The target is a DUF1707 domain-containing protein from Actinomycetes.

Target sequence: MAAADATGKPHKAVTEGSDPPGSPALRASDADRDRVVELLRAAVADGRLDPVEFDERLDAALATRTIDALTPLITDLIAVAGGDGALALPFAETPAEPAAELLTINERHGSVRRDGRWTLPYRLALRTAWCDVLLDMTSAVRSAPELVIELRVRGGNVELVLAPGMVVDANELSVRHSMVAISRDAGDNTPETLRVRLVGRMRHGRLDARWQAPRR

Starting minibinder: SFRELNREEILKVFKEVFGHPSLLDYVEKLAKKVKRAFFVQKRSPSGIIYTFQIFEMEDGSTQVAQDIERVQ

Computed backbone of the complex, before any changes:
């Protein structure tokens, strides 16, 4: 389910009285703060922030109660789509996040899910034990021609869902006591737009890669 | 909280985040390539705990380990 389209209205909370407009009244949700935190993490991962700046902005983001107060923490980190000066703020919709050099996922005995319009890193380290993992890249924002997924997986399963034009190279993936099922993309006439290279190792697990047209 | 990690802490994090006990030699070699490392942990107003380890690698790249804990 796409998040509610914030070109629409704020939630139905009613403001009483006739206060003049001019102050930011729109409250930040936990999801709004999460989006800012993810953008800050991406910025420290690719060197746009140093760790001290990351710490300071993270403090401010988690203390902030309004969307207007969140905005200054990220304005210098977000790309201007279209070049008309309009900022692609992350609060109403999930804008494309800047590419991160490394995204690390570490989980045990749980579920890991990445879907929707998440930003693909250059490198993704998947460290799981006995997890159900879903990486749905069909609507993901592609930041580079290659994504390296480094697997350190024991048990459970990893499902990769790819859009046409993405290819999977598993030649450097070491597997033991595991099942690997990579369905061929039947529409292989699509020009390659992303190469997903699988490296590392998997033990006692299952990897499935399948192709699906992106959802709107 | 925000602090720099020492060598023993860096190795411990690498073992917990990146390694299995059977891969100890590999994890130790990787940890030696870390130039500096930082630990960041914050709590949101709703009780969510965000933990980050930021590793500045000798080759100039940055790696980030992350954990989010929801306490509800």
């Amino acid at each position: 389910m796409a998040a509610a389209d914030a070109t629409g209205k704020p939630h139905k909370a009613v403001t009483e009285g006739s206060d003049p407009p001019g102050s930011p009244a729109l409250r930040a949700s936990d999801a709004d703060r999460d989006r800012v935190v993810e953008l800050l993490r991406a910025a420290v991962a690719d060197g746009r922030l140093d760790p001290v700046e990351f710490d300071e902005r993270l403090d401010a983001a988690l203390a902030t109660r309004t969307i207007d107060a969140l905005t200054p923490l990220i304005t210098d980190l977000i790309a201007v789509a279209g070049g008309d000066g309009a900022l692609a703020l992350p609060f109403a919709e999930t804008p494309a996040e800047p590419a991160a050099e490394l995204l690390t996922i570490n989980e045990r005995h749980g579920s890991v899910r990445r879907d929707g319009r998440w930003t693909l890193p250059y490198r993704l380290a998947l460290r799981t034990a006995w997890c159900d993992v879903l990486l749905d890249m069909t609507s993901a924002v592609r930041s580079a021609p290659e994504l390296v997924i480094e697997l350190r997986v024991r048990g459970g399963n990893v499902e990769l869902v790819l859009a046409p034009g993405m290819v999977v190279d598993a030649n450097e993936l070491s597997v033991r006591h595991s099942m690997v099922a990579i369905s061929r993309d039947a529409g292989d006439n699509t020009p390659e737009t992303l190469r997903v290279r699988l490296v590392g190792r998997m033990r006692h697990g299952r990897l499935d890669a399948r192709w699906q047209a992106p959802r709107r | 909280s925000f602090r720099e990690l020492n060598r023993e802490e860096i190795l411990k994090v690498f073992k917990e985040v990146f390694g299995h006990p059977s891969l100890l030699d590999y994890v130790e070699k990787l940890a030696k390539k870390v130039k500096r490392a930082f630990f960041v942990q914050k709590r949101s107003p709703s009780g969510i705990i965000y933990t980050f380890q930021i590793f500045e690698m000798e080759d100039g790249s940055t790696q980030v380990a992350q954990d989010i804990e929801r306490v509800q």

Every structure and binding effect here is computed rather than measured.

The first design puts asparagine in place of the binder's Lys42 and lysine in place of Thr62. Assessed for binding, it is predicted to hold the target less strongly than the starting design, our initial template. Lys42 forms salt bridges with the target's Asp55 and Asp59, while Thr62 rests against its Ala45. The variant has no reliable pose, but short, neutral asparagine could not supply those salt bridges, and lysine may suit the small, nonpolar alanine poorly.

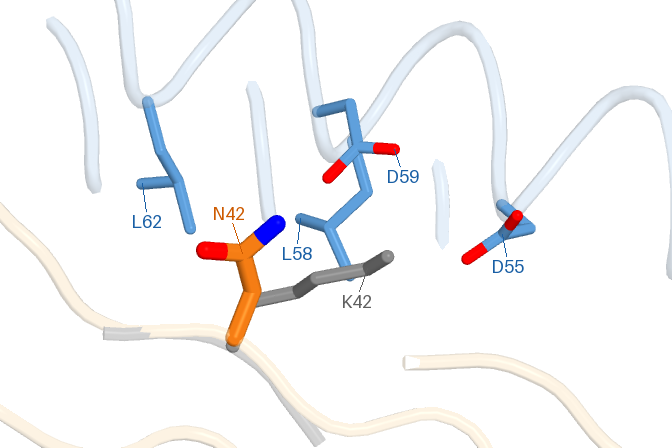
Asparagine in place of Lys42, laid onto the earlier pose near the target's Asp55 and Asp59, with the old side chain gray, the new one orange and target residues blue. These views use one predicted model apiece and draw its polar contacts as dashes; only those that persist from model to model count as bonds in the text.

Arginine in place of Lys42, with valine in place of Thr62, improves predicted binding. Arginine keeps the salt bridges to the target's Asp55 and Asp59, though it lets go of Leu62. Valine, shaped like threonine but without the hydroxyl, offers the target's Ala45 a fully nonpolar partner. The pose also shifts, and the binder's Val40 reaches the target's Asp55. Either edit could be responsible, and both enter the template.

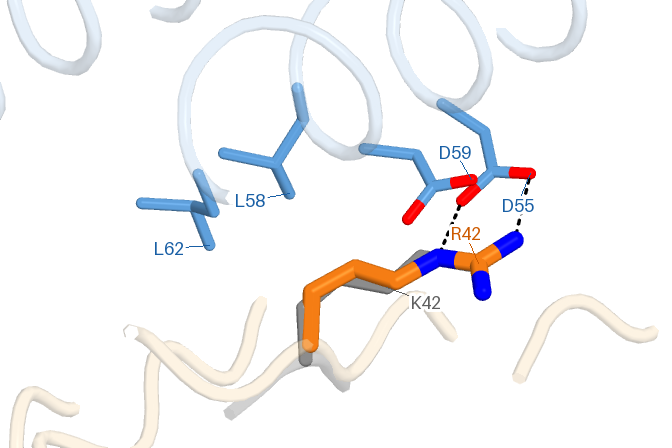
Arginine in place of Lys42 beside the target's Asp55, Leu58, Asp59 and Leu62, with the old binder laid onto the new pose.

Computed for valine in place of Phe2 and leucine in place of Phe38: much weaker binding. In the template, both rings lie against the target's Pro51, and Phe2 also covers its Val52 and Asp55. Aromatic faces pack well on proline, so smaller side chains may leave this spot poorly covered, although the variant yields no trustworthy pose to check.

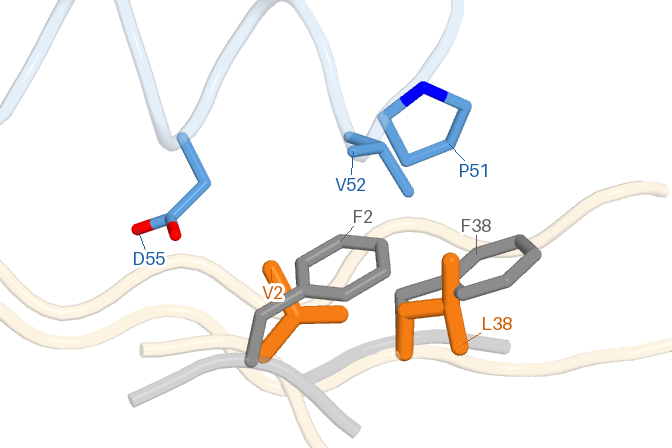
Valine in place of Phe2 and leucine in place of Phe38, by the target's Pro51, Val52 and Asp55.

When phenylalanine in place of Tyr50 and isoleucine in place of Val64 are introduced into the template, predicted binding is greatly weakened. Phenylalanine still packs against the target's Val37 and Leu62 but lacks the hydroxyl that hydrogen-bonds to Asp34. Isoleucine keeps valine's contacts, including the target's Arg41 and Ala45, and adds Val44. The missing hydrogen bond is the likelier culprit, though crowding by isoleucine cannot be excluded.

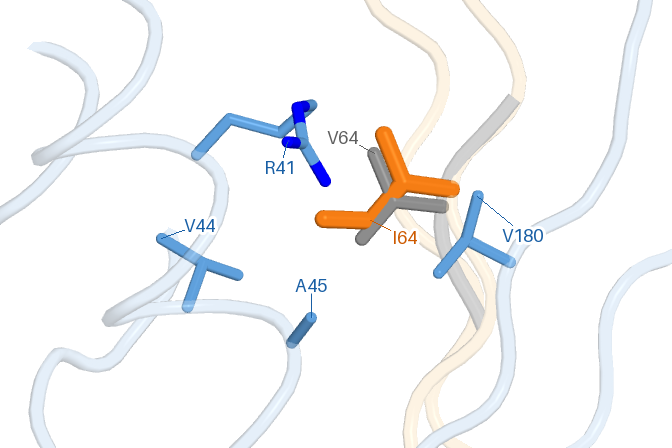
Isoleucine in place of Val64, with the target's Arg41, Val44, Ala45 and Val180.

With leucine in place of Phe2 and lysine in place of Arg42, the interface is expected to become weaker. Leucine touches the same target residues as the ring did, and lysine retains the salt bridges and regains the target's Leu62. The binder's Val40 loses the target's Asp55, but so little else changes that the contacts hardly explain the result.

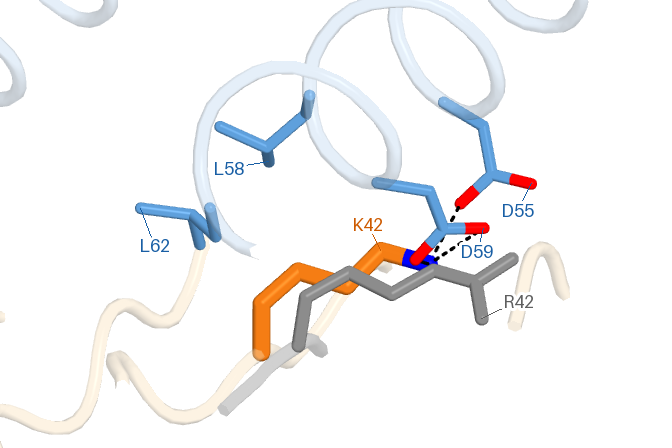
Lysine in place of Arg42, among the target's Asp55, Leu58, Asp59 and Leu62.

The thing to know about tryptophan in place of Phe52, paired with alanine in place of Ile54, is that it sharply weakens the predicted interaction. These neighbors sit on the binder's third strand, where Phe52 meets the target's Val37, Arg41, Phe54 and Leu58, and Ile54 meets its Val44, Pro51 and Phe54. No dependable pose emerges. Enlarging one side chain while shrinking the other plausibly spoils the fit to this largely hydrophobic surface.

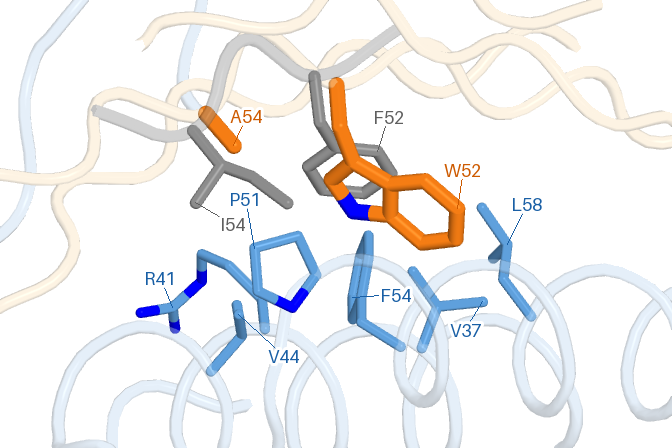
Tryptophan in place of Phe52 and alanine in place of Ile54, laid onto the earlier pose by the target's Val37, Val44, Phe54 and Leu58.

The next design carries tyrosine in place of Phe2 and glycine in place of Ser46, and is predicted to bind far less strongly than the template. Tyrosine keeps the contacts with the target's Pro51, Val52 and Asp55. Ser46, in a binder loop, hydrogen-bonds to the target's Asp30, whereas glycine makes no lasting contact and may also loosen the loop.

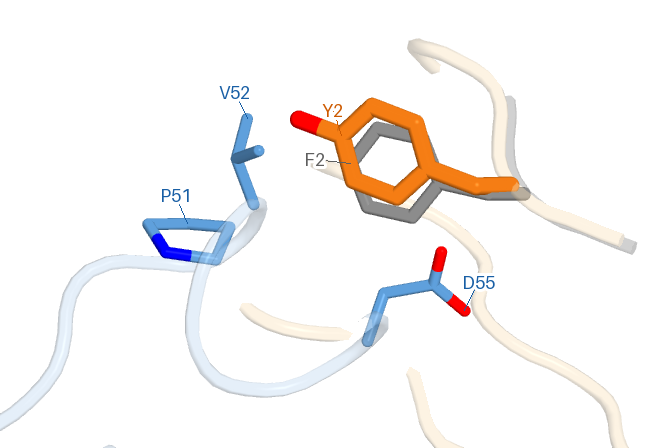
Tyrosine in place of Phe2, next to the target's Pro51, Val52 and Asp55.

Tyrosine in place of Phe2, on its own, weakens predicted binding. The ring's partners are unchanged, so the contacts offer no clear reason, though the added hydroxyl finds no hydrogen bond to the target. The drop is smaller than in the previous design, which suggests that losing Ser46 carries its own cost.

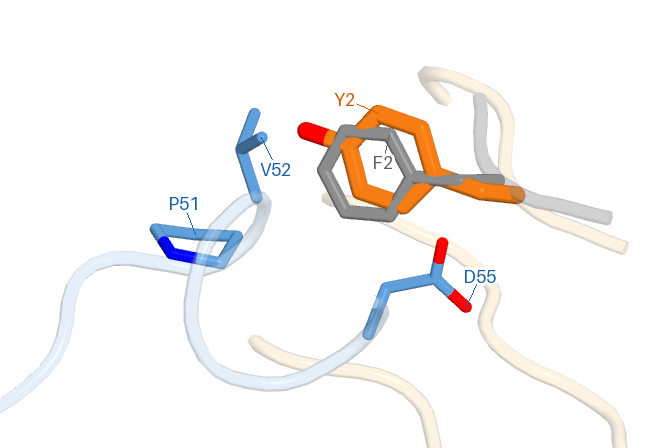
Tyrosine as the sole edit in place of Phe2, with the target's Pro51, Val52 and Asp55.

For tyrosine in place of Phe52 and valine in place of Ile54, the computation gives much weaker binding. These are modest edits, a hydroxyl added and a methyl removed, yet the variant has no credible pose. The patch around the target's Val37, Phe54 and Leu58 appears to demand a close nonpolar fit, though neither edit can be blamed individually.

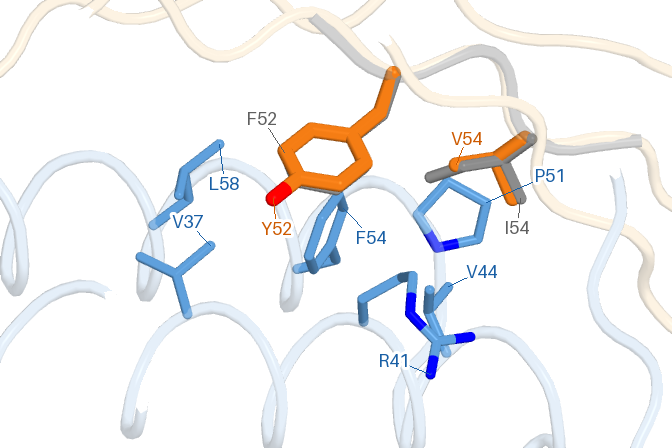
Tyrosine in place of Phe52 and valine in place of Ile54, near the target's Val37, Val44, Phe54 and Leu58.

When valine is introduced in place of Pro45, predicted binding improves. In the template, this loop proline leans on the target's Arg33. Valine instead packs against its Ala63 and Arg65 and makes a backbone-to-backbone hydrogen bond with its Leu62, which the binder's Ser44 now touches too. Proline has no backbone NH to donate, so replacing it may be what lets the loop dock here. Val45 joins the template.

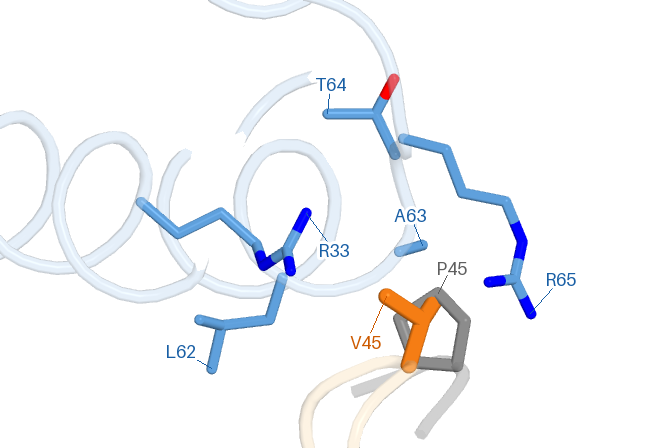
Valine in place of Pro45, with the target's Arg33, Leu62, Ala63 and Arg65.

With tryptophan in place of Tyr50, the modelled interface becomes weaker. The larger ring still covers the target's Val37 and Leu62, but it merely rests against Asp34, where tyrosine made a hydrogen bond. Phenylalanine lost the same bond earlier, so this position seems to need a well-placed hydroxyl as well as a ring.

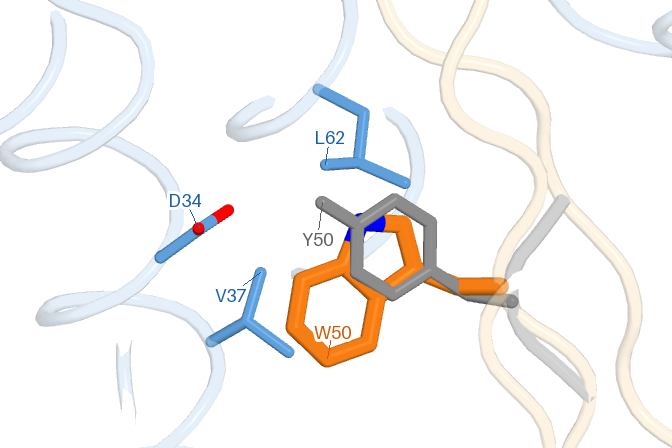
Tryptophan in place of Tyr50, against the target's Asp34, Val37 and Leu62.

What matters about alanine in place of Arg42 is that it weakens the predicted interaction. Alanine still touches the target's Leu58, but the salt bridges to Asp55 and Asp59 are gone. As a lone edit, it is good evidence that this acidic stretch of helix favors a long, positively charged partner.

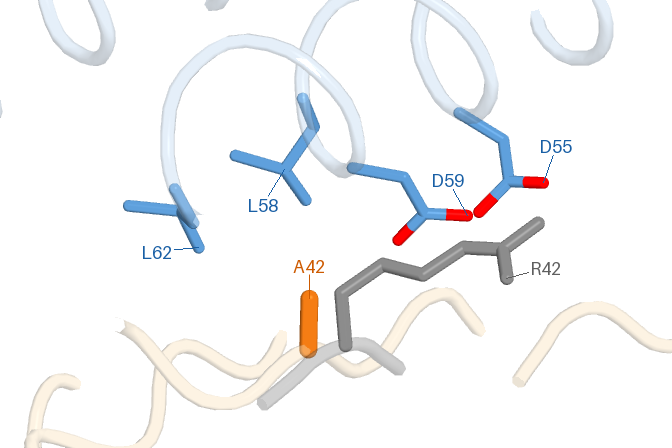
Alanine in place of Arg42, facing the target's Asp55, Leu58, Asp59 and Leu62.

Assessed against the target, the design with histidine in place of Phe2 is predicted to bind less strongly than the template. Histidine hydrogen-bonds to the target's Asp55 and stays on Val52, but leaves Pro51, as does the binder's Glu56. The new polar contacts apparently fail to compensate. Since leucine and tyrosine keep Pro51 and their designs also fall behind, phenylalanine's particular shape and nonpolar character may both matter.

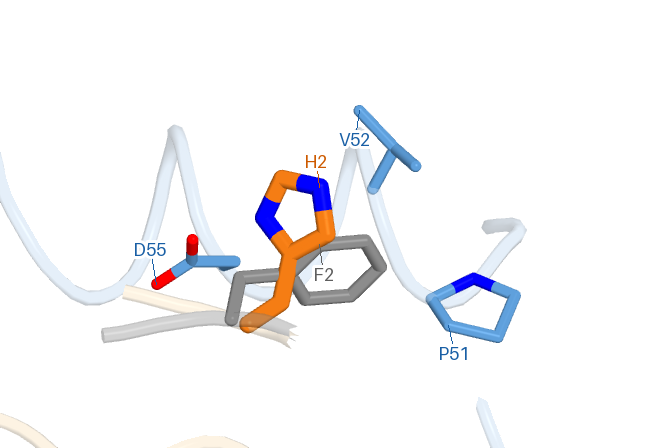
Histidine in place of Phe2, beside the target's Pro51, Val52 and Asp55.

Tyrosine in place of Phe18, together with serine in place of Ala65, improves predicted binding. Phe18 only grazes the target's Trp130 and His204, but in a shifted pose tyrosine packs against its Leu102 and Glu150. The binder's Val17 and Leu23 settle on the target's Thr104 and Glu150, and Tyr26 hydrogen-bonds to its Glu101, while the binder's Asp67 gives up a salt bridge to Arg176. Position 65 makes only glancing contact either way. The gain probably comes from this new seating on the target's strands, though neither edit is tested alone. Both are carried into the template.

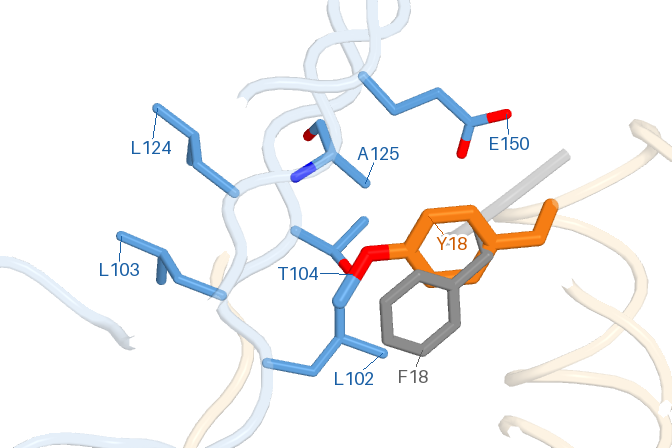
Tyrosine in place of Phe18 near the target's Leu102, Thr104 and Glu150, with the old binder laid onto the new pose.

Computed for lysine in place of Arg42 and proline in place of Val45: far weaker binding. Lysine preserves the salt bridges, but proline returns to the target's Arg33 and forfeits the backbone hydrogen bond to Leu62. The pose moves, and the binder's Val17, Tyr18 and Leu23 lose their partners on the target's strands. This fits the earlier benefit of Val45, although lysine may share the blame.

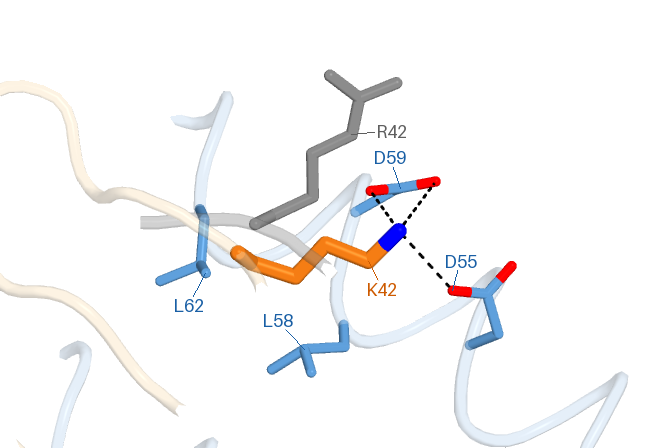
Lysine in place of Arg42, shown with the target's Asp55, Leu58, Asp59 and Leu62.

When methionine goes in place of Val17 and glutamate in place of Asp67, predicted binding is left essentially unchanged. Val17 packs on the target's Thr104 and Asp67 on its Asn106, while their longer replacements only brush those residues. Extra length seems to buy nothing here, and the template stays as it is.

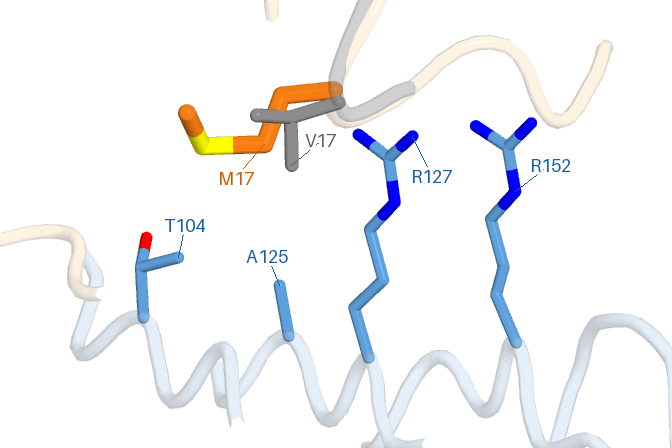
Methionine in place of Val17, near the target's Thr104, Ala125, Arg127 and Arg152.

With lysine in place of both Arg42 and Arg70, the interface is expected to become much weaker. Lys42 still pairs with the target's Asp55 and Asp59, but Lys70 fails to keep arginine's salt bridge to Asp34. The pose shifts, and the strand contacts of the binder's Val17, Tyr18 and Leu23 disappear again. Arginine's longer reach and broad charged tip may matter at either position, even though the charge is the same.

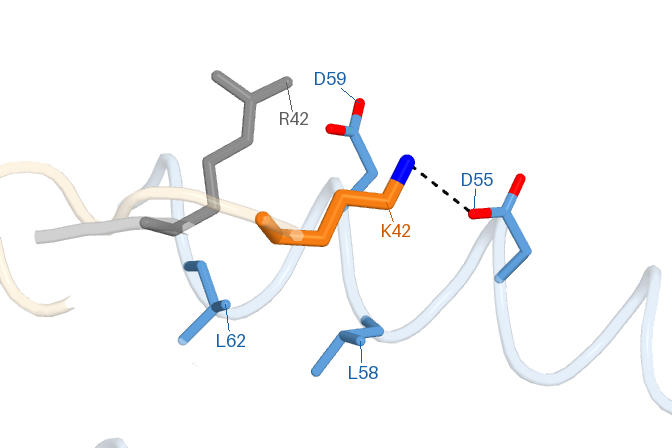
Lysine in place of Arg42, alongside the target's Asp55, Leu58, Asp59 and Leu62.

The best design overall carries Tyr18, Arg42, Val45, Val62 and Ser65. It is predicted to bind far better than the starting minibinder, with a confidently modelled interface.

Final sequence: SFRELNREEILKVFKEVYGHPSLLDYVEKLAKKVKRAFFVQRRSVSGIIYTFQIFEMEDGSVQVSQDIERVQ

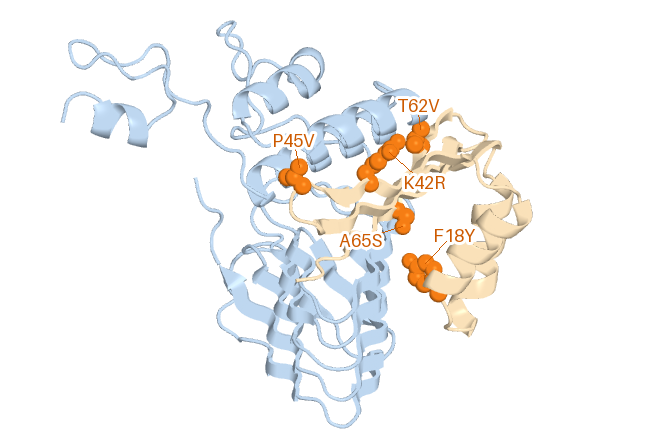
The final complex, with the target pale blue, the binder pale orange and the side chains that differ from the start as orange spheres.

The predictions favor a binder that lays closely fitting nonpolar side chains across the target's helices. Phe52 and Ile54 cover the patch around the target's Val37, Val44, Phe54 and Leu58, Phe2 and Phe38 cover its Pro51, and Val62 and Val64 meet its Ala45. Every design that resizes the first four or adds polarity to them fares worse, though only Phe2 is edited alone.

Around that core, the target's aspartates favor specific partners: Arg42 for Asp55 and Asp59, Tyr50 and Arg70 for Asp34, and Ser46 for Asp30. The predictions argue against removing these charges or hydroxyls, and lysine looks a doubtful substitute for arginine, although it is only tried alongside other edits. At binder position 45, they favor valine, with a backbone free to hydrogen-bond to the target's Leu62, over proline. They also favor the pose that comes with Tyr18 and Ser65, in which the binder's Val17, Tyr18, Leu23 and Tyr26 engage a second surface around the target's Glu101, Leu102, Thr104 and Glu150.